User: The target is a DUF2778 domain-containing protein from Cyanobacteriota: MPLTASSDLIYGSLKLVYRDGQYIDYIATSGCQQWQQPGDEWARGKGPIPAGFDYRIPTTPYWLPTRGIEGFFFHITPDPVSSLGDTRSELGIHFDANAPGSAGCIVLKNFSGWQRFCDRMEAIAKSGIKSIPLSVNYH

The starting design is a 67-residue minibinder: SFSREEKREFLEELARGAKNPEARDFILEFAREDPSLRAFLLIVRRFPELQKPVQEFFNRQVDAALQ

Backbone model:
């Protein structure tokens, strides 16, 4: 059972990580295409989710009908997230349904991978875990 | 989160309300074999008219938490 999530979105990865260090890896990105560099992460509406170690993702999603999502949405906390006067909000994990990239959400790129991610999160929820920590890194 | 039985029961209800017989059959296969989150993704992808009832089902717990 995975205990943490780890993302390196410049390399297109979201991992669910087990206690023994094994992981399930998903193809994912965050931010608009030309705004996916180190230093872009506080550009509201454009940049990727800011690097940080204090995020959590719920194991139970809700459903958003919004164009570009039209499916499950895992709302990342804290919301808003702030650093030194900069703010990002409404960040989450969803499938990249209609367009490459996102306004900052972590988006999975492959629909079959997205199906497996949702099922895996459901399995974690059934074990009694309501949220897992998320770290976001840019290497 | 919803149990497997809760999801199965909702899928059966969704099938009873679906006007398209092809959608009803598709939903019932998942209710019998695999009432998982993946099932809902596949159902809405194939039959987009079912998105609203699926949204309402999964979002009711958000509404309860806001009370």
């Amino acid at each position: 059972m995975p205990l943490t999530a780890s993302s390196d979105l410049i390399y297109g990865s979201l991992k669910l990580v087990y206690r023994d260090g094994q992981y399930i890896d998903y193809i994912a990105t965050s931010g608009c295409q030309q705004w996916q560099q180190p230093g872009d992460e506080w550009a509201r509406g454009k940049g990727p989710i800011p690097a940080g170690f204090d995020y959590r993702i719920p194991t139970t999603p809700y459903w958003l009908p919004t164009r570009g999502i039209e499916g499950f949405f895992f709302h990342i906390t804290p919301d808003p997230v702030s650093s030194l006067g900069d703010t990002r909000s409404e960040l989450g994990i969803h499938f990249d349904a209609n367009a490459p990239g996102s306004a900052g959400c972590i988006v999975l790129k492959n629909f079959s991978g997205w199906q497996r991610f949702c099922d895996r999160m459901e399995a974690i929820a059934k074990s009694g875990i309501k949220s897992i920590p998320l770290s976001v890194n840019y290497h | 989160s919803f149990s497997r039985e809760e999801k199965r029961e909702f899928l059966e209800e969704l099938a009873r309300g679906a006007k398209n017989p092809e959608a009803r059959d598709f939903i019932l296969e998942f209710a019998r074999e695999d009432p998982s989150l993946r099932a809902f993704l596949l159902i809405v992808r194939r039959f987009p008219e079912l998105q609203k009832p699926v949204q309402e089902f999964f979002n009711r717990q958000v509404d309860a938490a806001l009370q």

How does it sit?

Expert: Binder helices 3 and 4 cover a largely aromatic patch, formed by target strand residues Y62, W63 and F72 and a target helix bearing F111, W114 and C118. Binder R38 and K7 form salt bridges with target D119 and E122, respectively. All structures and outcomes here are computed predictions, not measurements.

User: Binder L41, in helix 3, contacts target W63, F72, W114, Q115 and C118. Is L41F worth a trial?

Expert: Probably not; binding is predicted to fall. No reliable pose emerges, but a rigid ring may fit this hollow less easily than leucine.

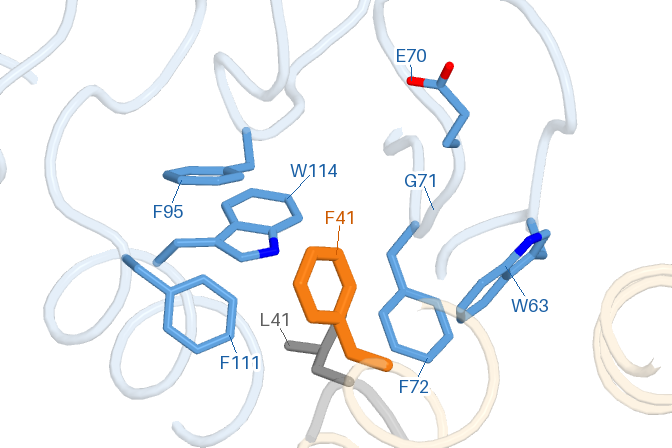
L41F near target W63, F72 and W114, with the old side chain gray, the new one orange and target residues blue. Here and below, any dashes link polar atoms that lie close in one sampled model; the text follows the consensus of the predictions, so the two can differ.

User: Binder R4 grazes target K126, S36 grazes target D119 and E122, and L41 fills that hollow. Does R4H/S36T/L41Y improve or spoil binding?

Expert: It is predicted to spoil it. The placement is uncertain. Another ring at 41 could be responsible, though its effect is not isolated.

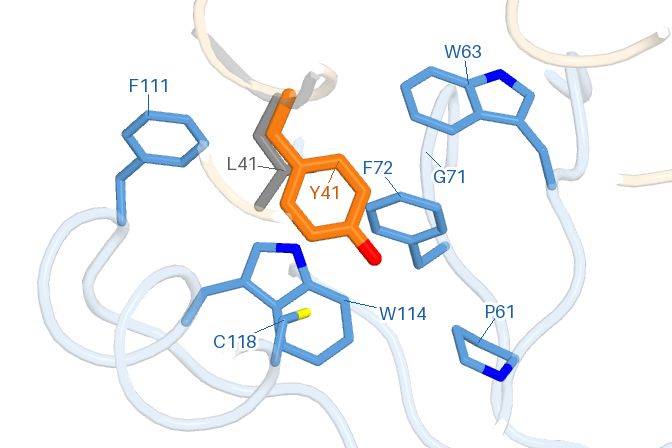
L41Y, overlaid on the earlier pose, near target W63, F72 and F111.

User: Binder L37 rests on target F72, C118 and E122, while L41 and V54 meet target W63. Does L37Y/L41E/V54M outperform the starting design?

Expert: No, it is predicted to underperform. Its contacts are unresolved, but burying glutamate's charge among aromatic rings is a plausible cost.

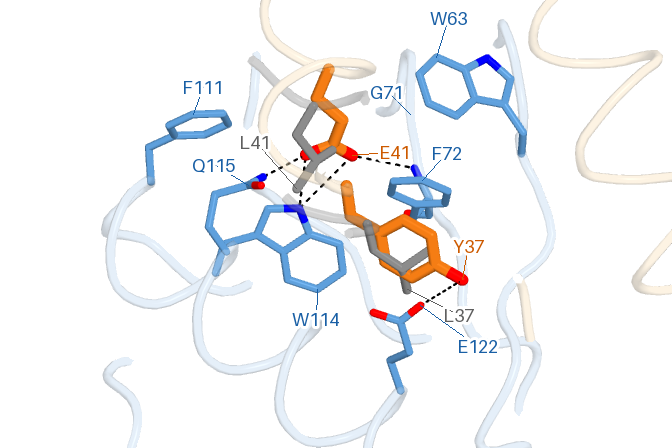
L41E and L37Y near target F72, W114 and E122.

User: Binder A18 has no stable target contact, while L42 brushes target F111 and Q115, along the helix from L37. With only A18V/L37N/L42A, would binding stay the same?

Expert: No, it is expected to decrease. No clear arrangement emerges; asparagine and alanine may leave helix 3 too little hydrophobic surface.

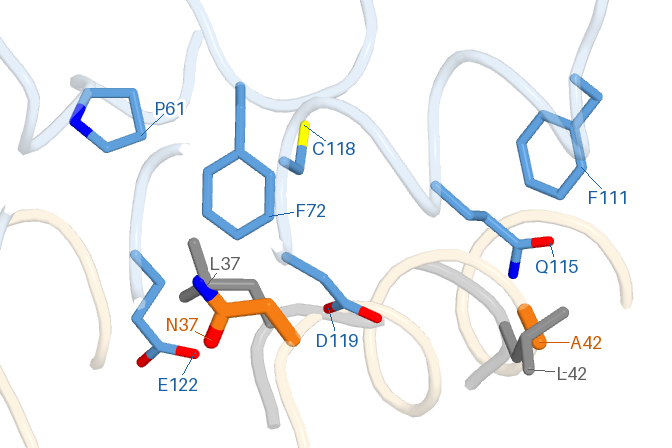
L37N and L42A near target F72, F111 and C118.

User: Is L37M alone worth trying, where leucine meets target F72, C118 and E122?

Expert: Probably, yes. A large gain in binding is predicted, making this the current lead. M37 keeps those contacts, adds target P61 and D119, and forms a backbone hydrogen bond to D119. Binder R38 also settles against D119. The longer, flexible methionine probably fills the space between strand and helix better.

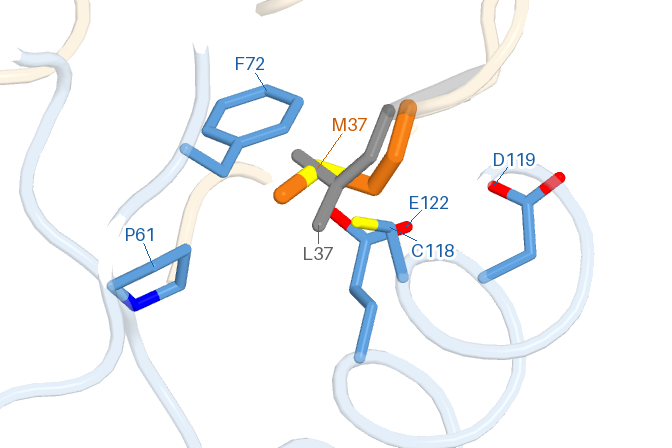
L37M among target P61, F72, C118, D119 and E122.

User: Binder F30 lacks steady target contact, while M37 and F58 share target F72. Does F30L/M37N/F58L help or hurt?

Expert: It hurts predicted binding greatly against the current lead. There is no dependable pose, but shortening both 37 and 58 may uncover F72.

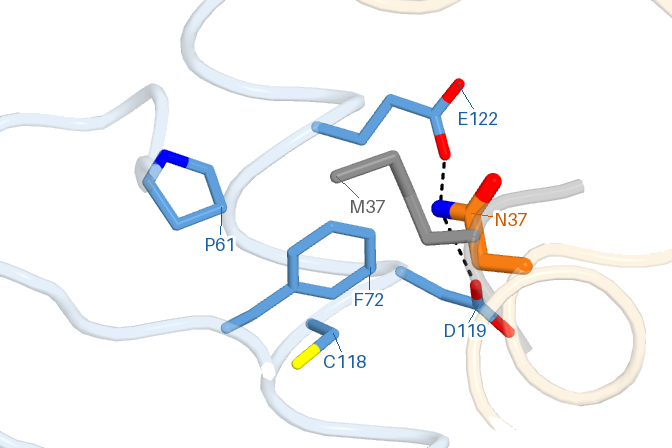
M37N near target P61, F72 and C118.

User: Binder N59, in helix 4, touches target W63 and hydrogen-bonds to its backbone. Binder F40 skims target W63 and F72, and L66 skims target Y62. Does F40Y/N59V/L66I beat the current lead?

Expert: No, predicted binding is far weaker. The geometry is uncertain, though valine's side chain cannot make that hydrogen bond, which may contribute.

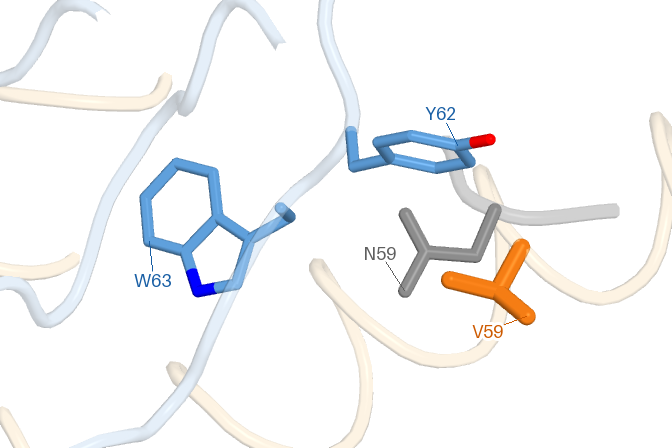
N59V, overlaid on the earlier pose, beside target Y62 and W63.

User: Binder L41 now touches target W63, F72, F111, W114, Q115 and C118. If L41I were the only difference, would binding hold steady?

Expert: No, it is predicted to drop sharply, with no trustworthy placement. Isoleucine branches nearer the backbone, which may fit poorly in this design.

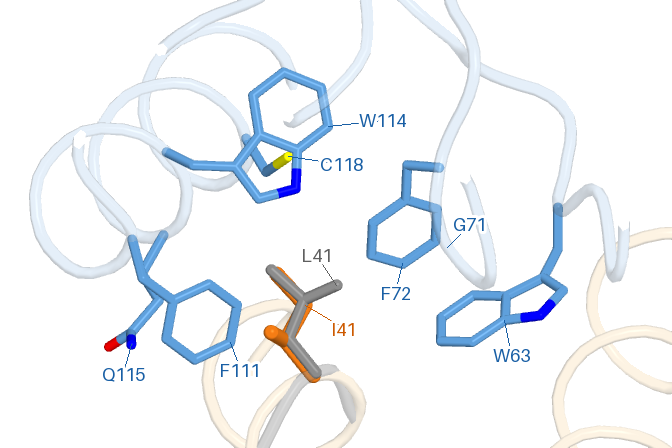
L41I, overlaid on the earlier pose, near target W63, F72 and W114.

User: Binder loop residue D34 has no lasting target contact, and F58 leans on target F72. Is changing both alongside L41, as D34Y/L41I/F58W, worthwhile?

Expert: Probably, yes. Binding is predicted to improve, and all three enter the current lead. W58 keeps target F72, adds Y62 and hydrogen-bonds to the P61 backbone. I41 retains leucine's partners except W63, and Y34 makes no steady contact. Binder L42 gains packing against target F111, and N59 against target Y62, while M37 loses target D119.

Since L41I alone fares badly, its companions apparently compensate. Tryptophan, with its broad ring and NH donor, is the likelier cause, but it is not tested alone.

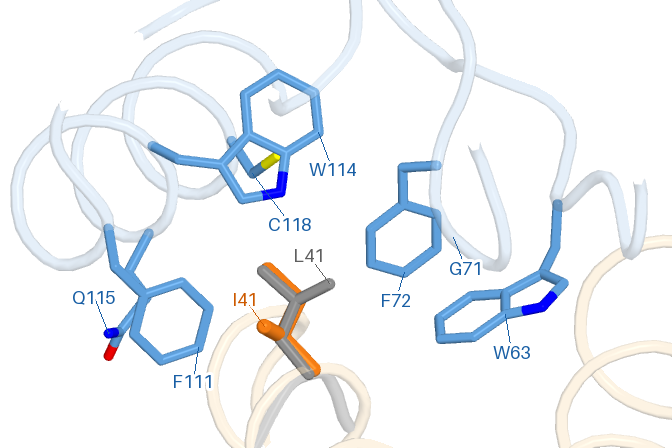
L41I among target F72, F111, W114 and C118.

User: Binder F2 grazes target K126, I41 occupies the hollow, and R45 lies against target F111. Does F2T/I41W/R45V improve or spoil binding?

Expert: It seems to do neither in the predictions, so the current lead stays. W41 adds target W63 and F95 but loses C118, V45 keeps F111, and T2 has no stable contact. Gains and losses may cancel; a large ring at 41 can evidently fit in this setting.

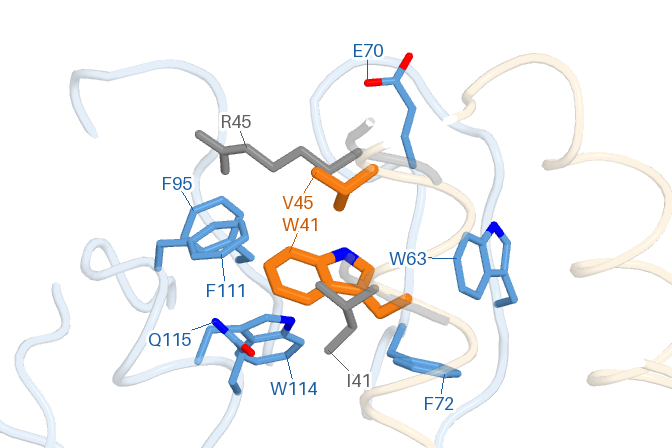
I41W and R45V near target W63, F95 and F111.

User: Binder V54, in helix 4, sits against target W63. Does V54R outperform the current lead?

Expert: No, it is predicted to bind far worse. No convincing pose emerges; a long, charged side chain probably suits this close hydrophobic contact poorly.

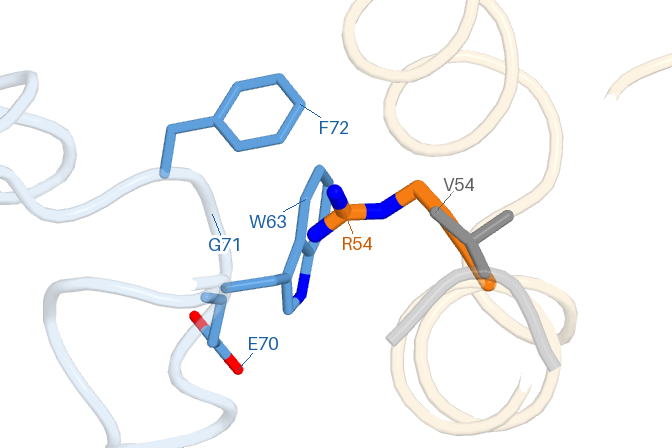
V54R, overlaid on the earlier pose, near target W63, E70 and F72.

User: Binder K7 pairs with target E122, S36 brushes target D119, and Q55 lies on target W63 and P65. Would K7F/S36D/Q55E leave binding unchanged?

Expert: No, a large decrease is predicted. F7 loses the salt bridge, D36 grazes target E122, and E55 keeps glutamine's partners. Added negative charge, especially near the target's acidic D119 and E122, may be the problem.

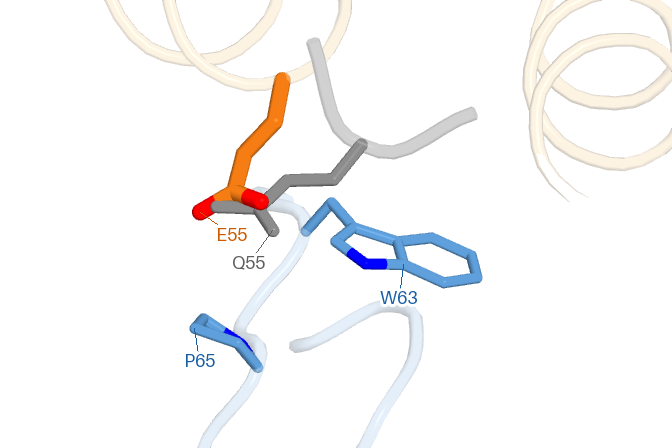
Q55E beside target W63 and P65.

User: Binder Q55, W58 and N59 line the target stretch from P61 to P65, the latter two hydrogen-bonding to its backbone. Is Q55I/W58Y/N59V worth it?

Expert: Probably not; predicted binding falls steeply. The new contacts are unclear, but both hydrogen bonds could be lost.

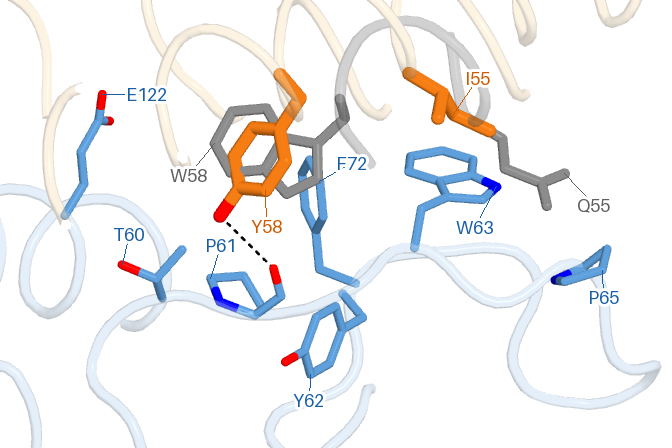
W58Y and Q55I near target P61, Y62, W63 and P65.

User: Binder N59 contacts target Y62 and W63, including that backbone hydrogen bond. Does N59D help or harm?

Expert: It greatly harms predicted binding and leaves the pose uncertain. Aspartate has a similar shape but is charged and lacks the amide donor, suggesting that shape alone is insufficient here.

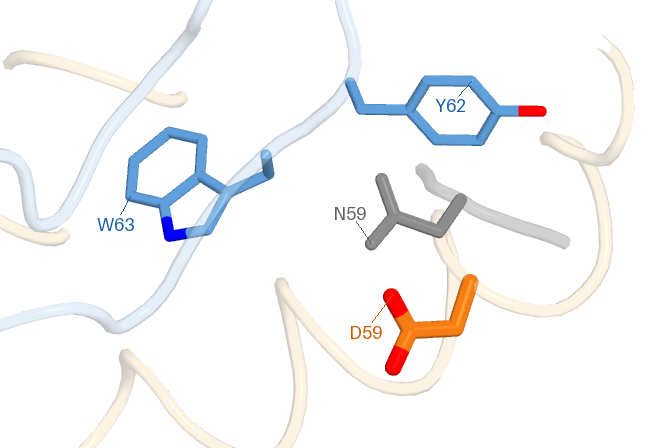
N59D, overlaid on the earlier pose, beside target Y62 and W63.

User: Binder R4 now has no steady contact, K7 pairs with target E122 but lies near target K126, and R45 meets target F111. Does R4E/K7M/R45S beat the current lead?

Expert: Yes, it is predicted to bind better, and all three carry forward. E4 makes no steady contact, M7 only brushes E122, and S45 skims F111. Binder R38 gains a hydrogen bond to target Q115. Less repulsion from K126 may outweigh the lost salt bridge, though the contacts explain this only partly.

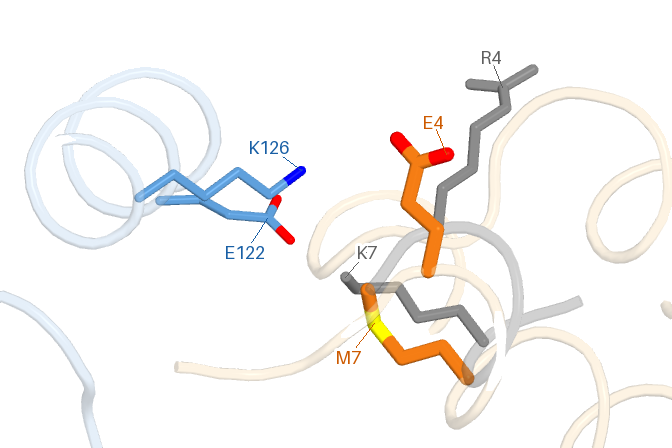
K7M and R4E with target E122 and K126.

User: Binder M37 touches target P61, F72, C118 and E122, with a backbone hydrogen bond to E122. With M37S alone, would binding remain the same?

Expert: No, it is expected to fall greatly. No reliable placement emerges; serine is probably too small and polar to fill methionine's space.

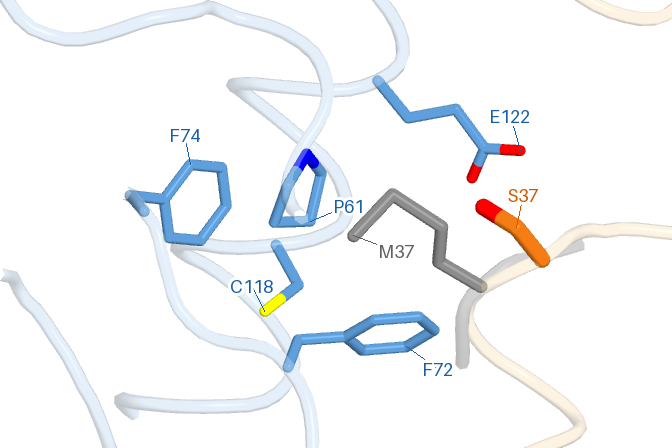
M37S, overlaid on the earlier pose, near target P61, F72 and C118.

User: Which design is best overall?

Expert: The one carrying R4E/K7M/D34Y/L37M/L41I/R45S/F58W, which has a confidently modelled interface and is predicted to bind far better than the start: SFSEEEMREFLEELARGAKNPEARDFILEFAREYPSMRAFILIVSRFPELQKPVQEFWNRQVDAALQ

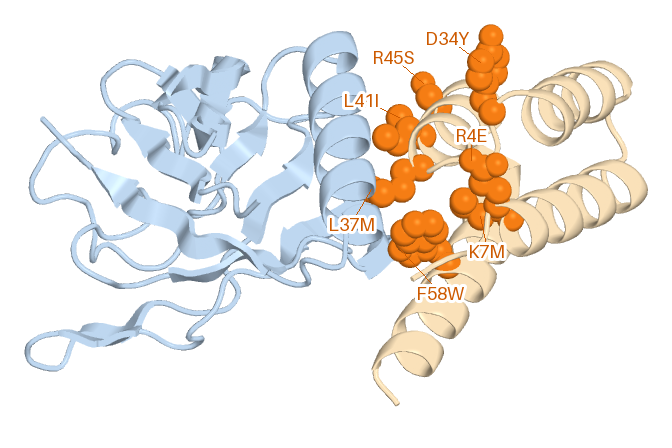
The whole final complex, with the target pale blue, the binder pale orange and side chains that differ from the start as orange spheres.

User: What does this target want from a binder?

Expert: The predictions favor hydrophobic packing edged with hydrogen bonds. On binder helix 3, that means flexible M37 against target P61, F72 and C118, R38 pairing with target D119 and Q115, and hydrophobic residues at 41 and 42 near target F111. The best shape at 41 depends on the surrounding design.

On helix 4, they favor compact V54 against target W63, with W58 and N59 offering donors to the target backbone. Binder Q51 and Q55 cover target W63 and P65, while V62 and D63 meet target Y62.

They disfavor short polar residues at 37, arginine at 54, aspartate at 59 and, less certainly, acidic residues at 36 or 41. The salt bridge from binder position 7 appears dispensable, at least alongside the substitutions at 4 and 45.